Designing a minibinder for a Pam3 plug gp18 domain protein

The target is a cyanophage baseplate Pam3 plug gp18 domain-containing protein from Fusobacteriaceae, or possibly one domain of it.

Target sequence: MLLTKIKLNKRLIPSKIELIIQDEIFYLGFTYNLYDERVYIDLYDKNDNLLQGQEPVILSMPLWSRFQFDVAGNIKKGFPKALIIPNFADSSRVDNINFSNISDVELYIQELVLNE

Starting minibinder, 89 residues: MSKAEKMLEELESLDLEGYTEDEKALIEILKMVLRSMEEFIEEFENADDEEQAELAKMFRGIRKALKRQFDSNFPDSPKMQKLKRIILN

A model of the two together, with the target as the first chain:
């Protein structure tokens, strides 16, 4: 399957869920910050080591993309071989994503070509 | 109108007849990326040199990953050439 969707909801916060991308196990830890009302996701590897923390969930912005690529534009070792993009299930919505509407959000997961 | 806005409009107006489900999924991902790129371009124009360099690295990575996806997983066809023309503009 080229595209996978994961529905989010408030009950995932705080929680940690398992994600399998190209036979690799990752964990996503969800938290929210009461001060700014944003939802944040921590990314862990299969051994529960933190790869990148406190990524804000922003509409249509690929998660961790600022850290996922090296200077040559290749996916760094250990990072997911996928784009993971939060978006409302209703594609006409353009509101800011926050804790109050997080249950209307899906993570769209597009697996990427393996290096050869 | 920005390049990203033009690309997004072209993708939104595409006749989806004849694309496979995998190709339609890729088109949806491209639309999402382009929407976020409009936001990033504004951020880029207002950013200092260090932030601009980090954003440029991110743009390069996303573009390279999507181009590799096109080149490796989808047959070269007239419909795919049209799609590549839109995004490689």
């Amino acid at each position: 399957m080229l595209l996978t969707k994961i529905k989010l909801n408030k009950r995932l916060i705080p929680s940690k869920i398992e994600l399998i991308i190209q036979d690799e196990i990752f964990y996503l830890g969800f938290t929210y910050n009461l001060y700014d009302e944003r939802v944040y996701i921590d990314l862990y590897d299969k051994n529960d080591n933190l790869l990148q923390g406190q990524e804000p969930v922003i509409l249509s912005m690929p998660l961790w993309s600022r850290f996922q690529f090296d200077v040559a534009g290749n996916i760094k070792k250990g990072f997911p071989k996928a784009l993971i993009i939060p978006n409302f299930a209703d594609s006409s919505r353009v509101d800011n994503i926050n804790f109050s509407n997080i249950s209307d959000v899906e993570l769209y997961i597009q697996e990427l070509v393996l290096n050869e | 109108m920005s390049k990203a806005e033009k690309m997004l409009e072209e993708l939104e107006s595409l006749d989806l007849e004849g694309y496979t489900e995998d190709e339609k999924a890729l088109i949806e991902i491209l639309k999402m990326v382009l929407r976020s790129m409009e936001e990033f371009i504004e951020e880029f124009e207002n950013a200092d040199d260090e932030e601009q360099a980090e954003l440029a690295k991110m743009f390069r990575g996303i573009r390279k990953a999507l181009k590799r996806q096109f080149d490796s997983n989808f047959p070269d066809s007239p419909k795919m050439q049209k799609l590549k023309r839109i995004i490689l503009n």

The site on the target combines strand residues, including L3, I85, N87, Y108 and Q110, with helical S65 and R66 and loops around M61, F69 and V113. The binder meets it with helices 2 and 3. Every structure and binding outcome here is computed, and none is measured.

Each design makes one mutation in the current lead, initially the starting binder. A mutation carries forward only if its design takes the lead.

1. Q: Binder M32, in helix 2, rests against target I85, N87 and Y108. Could M32L weaken the interaction? A: Yes, it likely weakens it greatly. No reliable bound structure emerges. Leucine is also hydrophobic, but its shorter, branched chain may fit these strands poorly.

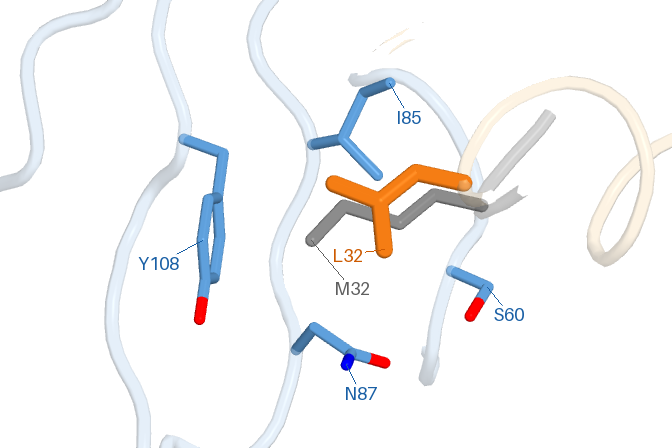
M32L near target S60, I85, N87 and Y108, with the old side chain gray, the new one orange and target residues blue. These views use one predicted model apiece and draw its polar contacts as dashes; the text goes by what most predictions agree on, which may be fewer bonds.

2. Q: Binder R68, in helix 3, hydrogen-bonds to target N74 and N115 and touches V113. Would R68K disrupt binding? A: No, predicted binding looks undisturbed, and the lead stands. Lysine lies against target V113 and L114 without those hydrogen bonds, suggesting they add little. Binder I62 also loses contact with target S65.

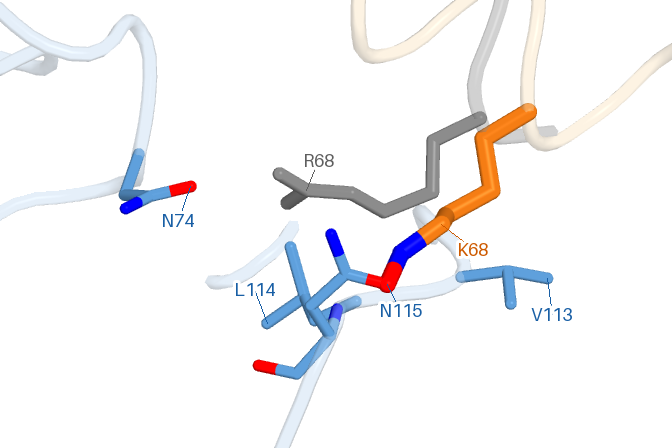
R68K beside target N74, V113, L114 and N115.

3. Q: Binder L55, in helix 3, only grazes target R66. Which way, if any, does L55H move binding? A: Downward: predicted binding deteriorates. Histidine finds no stable target contact, and the salt bridge from binder E43 to target R66 disappears. Leucine may help position that pair.

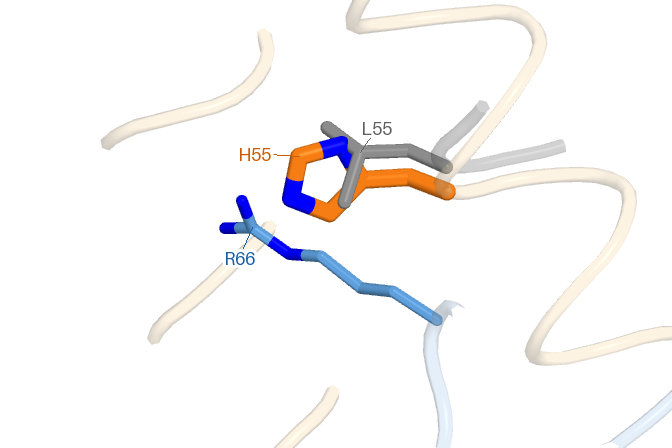
L55H with target R66.

4. Q: Binder M32 lies across target I85, N87 and Y108. How does M32T affect the favorability of binding? A: It goes down sharply in the prediction, leaving the binder's placement uncertain. Small, polar threonine probably cannot cover the surface that methionine reaches.

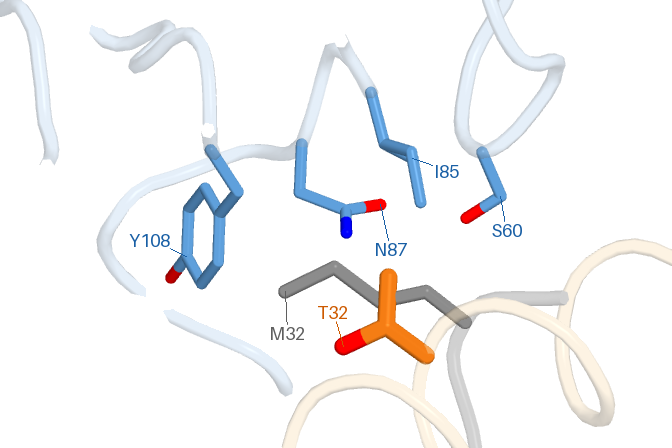
M32T near target S60, I85, N87 and Y108.

5. Q: Binder G61, in helix 3, brushes target F69 and G73. Does G61R weaken the interaction? A: Yes, it is predicted to. Arginine hydrogen-bonds to the backbone of target F69 and contacts F69, D70 and V71, but sits near the similarly charged K76. Binder M58 and K64 gain contacts, while binder E43 loses its salt bridge and binder K57 leaves target D70 and V71. The added bulk seems to displace useful interactions.

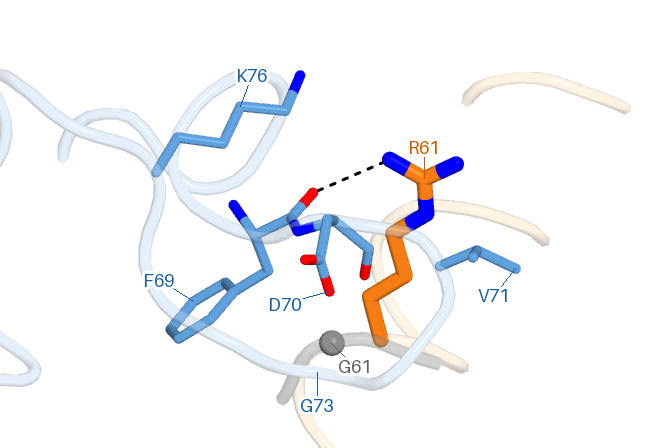
G61R among target F69, D70, V71, G73 and K76.

6. Q: Binder Q69, in helix 3, hydrogen-bonds to the backbone of target E111 and V113 and leans on V113. Is binding preserved, improved or reduced after Q69L? A: Improved, by prediction, and this becomes the current lead. Leucine settles against target Q110 and L112. Binder N73 now reaches target M1, although binder I62 and L66 lose target S65 and L83, respectively. Burying a nonpolar side chain here may be worth more than hydrogen bonds that compete with water.

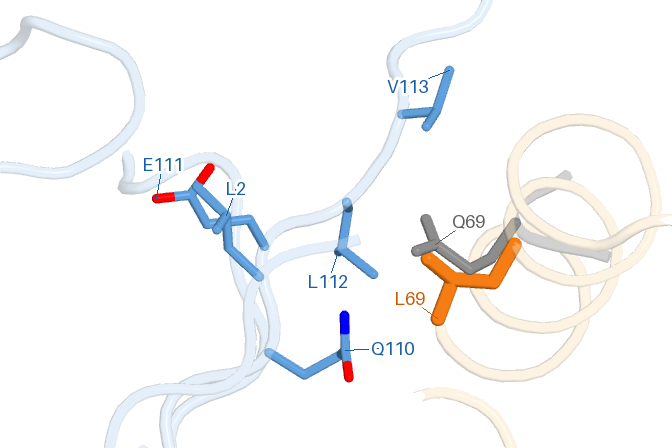
Q69L with target L2, Q110, E111, L112 and V113.

7. Q: With Q69L in place, binder R68 rests on target N115. Could R68K weaken this interface? A: Unlikely; predicted binding stays similar, and arginine is retained. Lysine touches target L114 instead, so either long, positive side chain appears adequate.

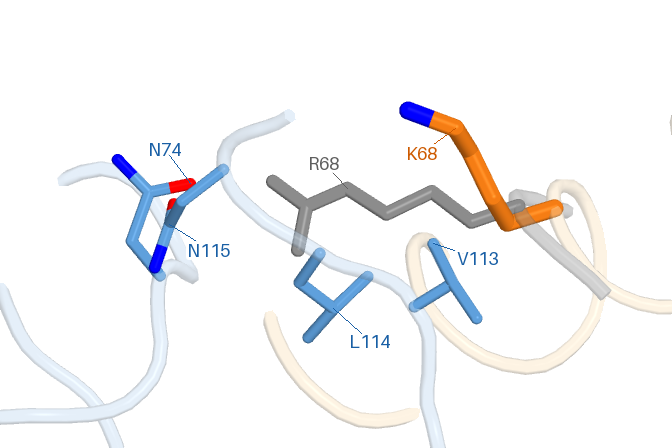
R68K near target N74, V113, L114 and N115.

8. Q: Binder G61 makes only glancing contact with target F69 and G73. Would G61K disrupt binding? A: Yes, modelled binding is severely disrupted. Lysine hydrogen-bonds to the backbone of target F69 and lies along F69, D70 and V71. Binder D22, S36 and K64 gain hydrogen bonds to the target backbone, but binder E43 loses its salt bridge and binder K57 loses target D70 and V71. The new contacts apparently cannot repay the cost of making room.

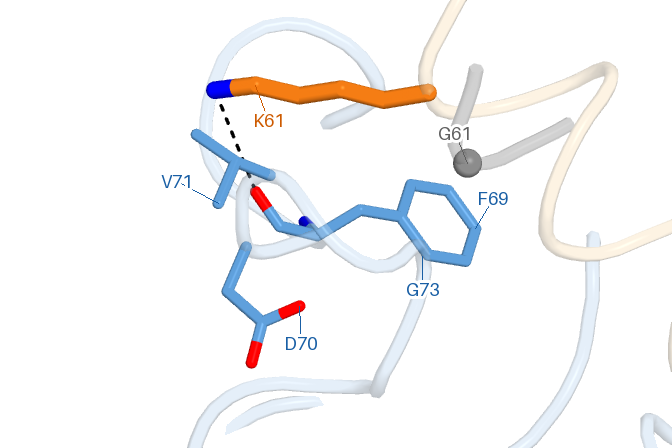
G61K beside target F69, D70, V71 and G73.

9. Q: Binder M32 covers target I85, N87 and Y108. In which direction, if any, does M32I shift binding? A: Steeply downward, according to the prediction, with no dependable bound arrangement. Isoleucine keeps the position greasy but branches near the backbone, which suggests that shape matters as well as hydrophobicity.

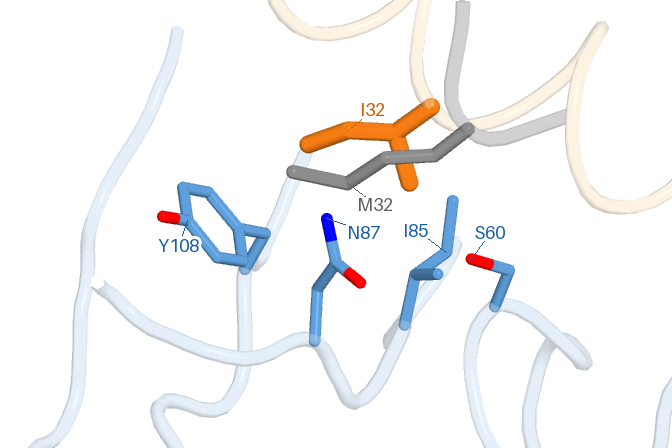
M32I with target S60, I85, N87 and Y108.

10. Q: At that same contact with target I85, N87 and Y108, what does binder mutation M32F do to the favorability of binding? A: It is predicted to fall a long way, and the complex cannot be modelled with confidence. A rigid ring probably cannot follow the surface as flexible methionine does.

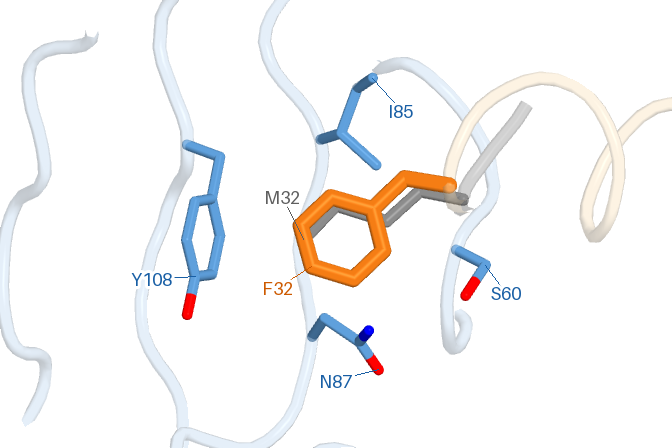
M32F beside target S60, I85, N87 and Y108.

11. Q: Binder F74, in a loop, touches target M1. Does F74M weaken the interaction? A: No, the computed interaction is essentially unaffected, and the lead is unchanged. Methionine makes no lasting target contact, so the ring's contribution seems dispensable.

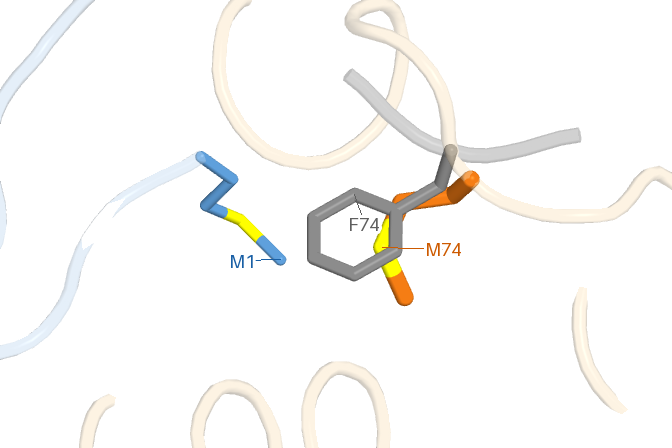
F74M with target M1.

12. Q: Binder E43, in helix 2, forms a salt bridge with target R66. Does E43S preserve, improve or reduce binding? A: It reduces predicted binding. Short, neutral serine has no consistent partner on the target. This tests the bridge directly and supports the idea that losing it contributes to the results at binder positions 55 and 61.

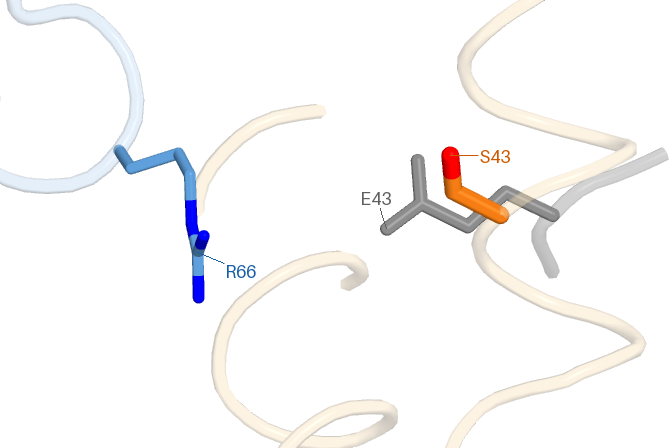
E43S with target R66.

13. Q: Binder I29, in helix 2, nestles against target L3, I85 and Q110. Could I29W weaken the interaction? A: Yes, it is expected to weaken it drastically. No trustworthy binding geometry emerges, plausibly because tryptophan is too large to fit between helix and strands.

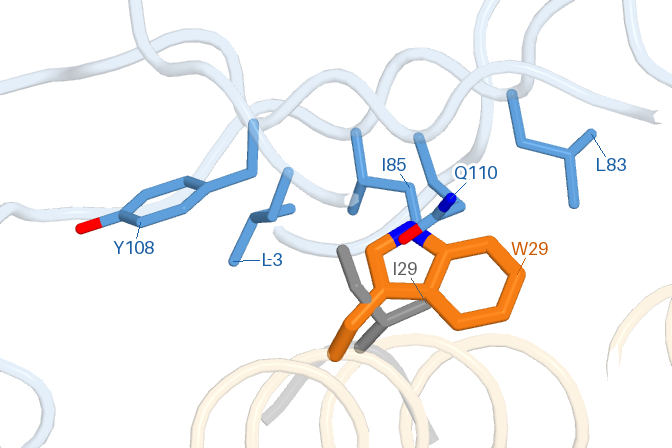
I29W among target L3, L83, I85, Y108 and Q110.

14. Q: Binder G61 skims target F69 and G73. Would G61A disrupt binding? A: Yes, the predicted disruption is severe, and the binder has no well-defined position. There are no new contacts to interpret, but even a methyl group may crowd the target loop.

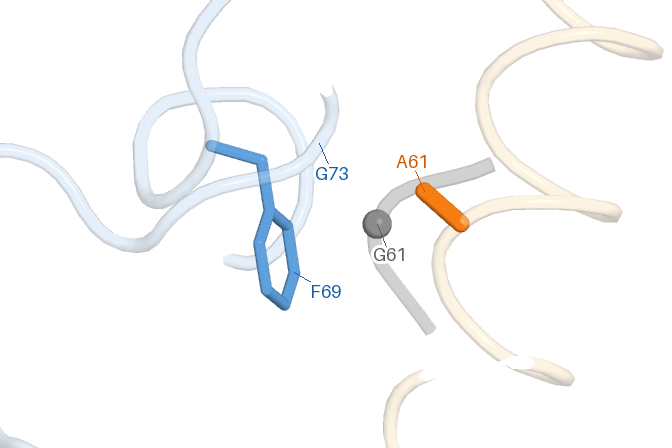
G61A laid onto the earlier design's pose, with target F69 and G73.

15. Q: Binder R60, in helix 3, hydrogen-bonds to the backbone of target V71. Does R60N move binding in either direction? A: No clear change is predicted, so the lead keeps arginine. Asparagine only brushes target V71, A72 and G73, implying that the hydrogen bond contributes little.

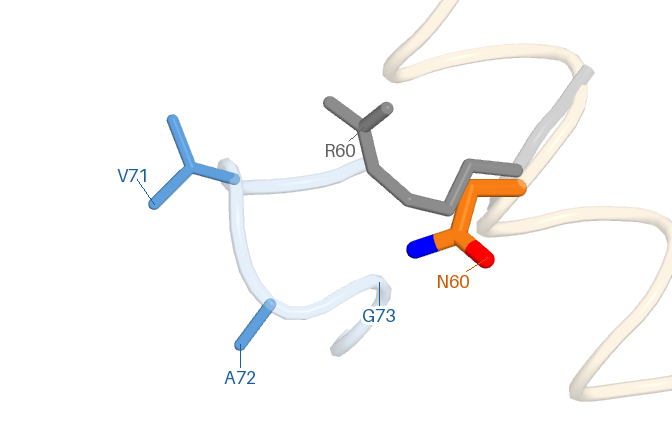
R60N near target V71, A72 and G73.

16. Q: Binder L69 sits against target Q110 and L112. How does L69G affect the favorability of binding? A: The computed favorability drops steeply, and no convincing complex forms. Glycine removes the side chain and tends to destabilize helices; either effect could be responsible.

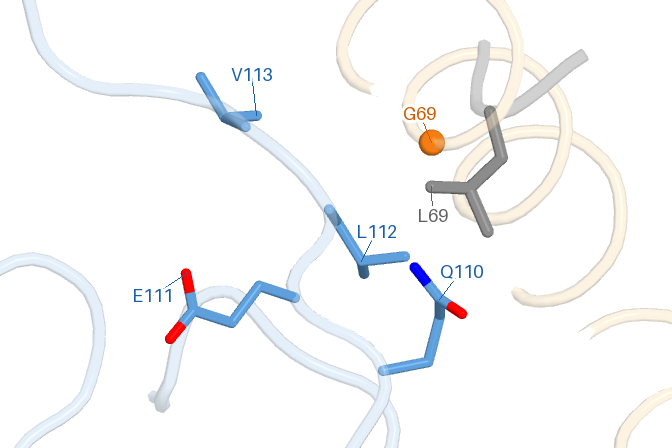
L69G beside target Q110, E111, L112 and V113.

17. Q: Binder G61 scarcely meets target F69 and G73. Does G61N weaken the interaction? A: Yes, the modelled interaction weakens. Asparagine hydrogen-bonds to the backbone of target F69 and D70, and the binder shifts. Binder A65 and S72 gain contacts, but binder E43 again loses target R66, and binder K57 loses target D70 and V71. Small, polar and charged replacements all fare worse, so the lack of a side chain is probably what suits this spot.

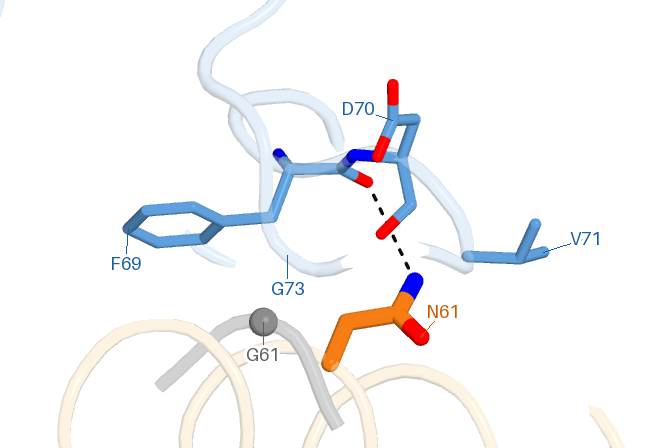
G61N with target F69, D70, V71 and G73.

18. Q: Binder S72, in helix 3, leans on target V113. Is binding preserved, improved or reduced after S72A? A: Greatly improved, by prediction, and this design takes the lead. Alanine itself hardly reaches target V113. However, binder R68 now contacts that valine and hydrogen-bonds to target N115, while binder N73 hydrogen-bonds to the backbone of target M1. Alanine favors helices and may steady these neighbors.

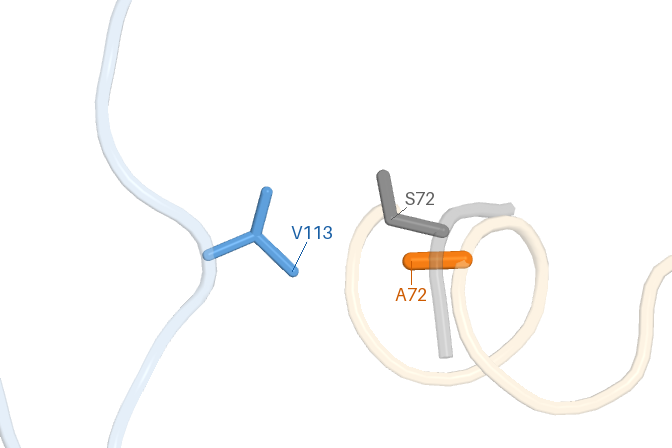
S72A with target V113.

The best design overall is Q69L/S72A. It has a confidently modelled interface and is predicted to bind far better than the starting binder.

Final sequence: MSKAEKMLEELESLDLEGYTEDEKALIEILKMVLRSMEEFIEEFENADDEEQAELAKMFRGIRKALKRLFDANFPDSPKMQKLKRIILN

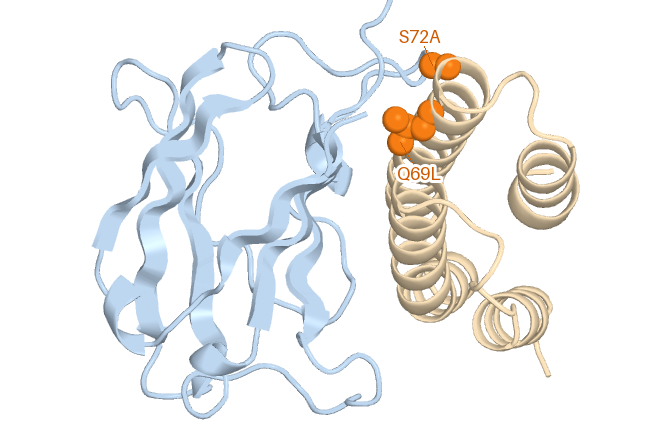
The final complex, with the target pale blue, the binder pale orange and the Q69L/S72A side chains as orange spheres.

What does this target want from a binder? On helix 2, the predictions favor closely fitted hydrophobic side chains: isoleucine at 29 against target L3, I85 and Q110, and methionine at 32 against target I85, N87 and Y108. They also favor glutamate at 43 to pair with target R66, perhaps supported by binder L55.

On helix 3, they favor glycine at 61 beside the target's F69 loop, leucine at 69 against target Q110 and L112, and alanine at 72, whose benefit appears indirect. Binder positions 60, 68 and 74 tolerate the single alternative tried at each.

The predictions argue against branched or aromatic replacements at binder position 32, tryptophan at 29, glycine at 69, and changes that cost the salt bridge to target R66. They also argue against adding a side chain at 61, even one that makes new hydrogen bonds.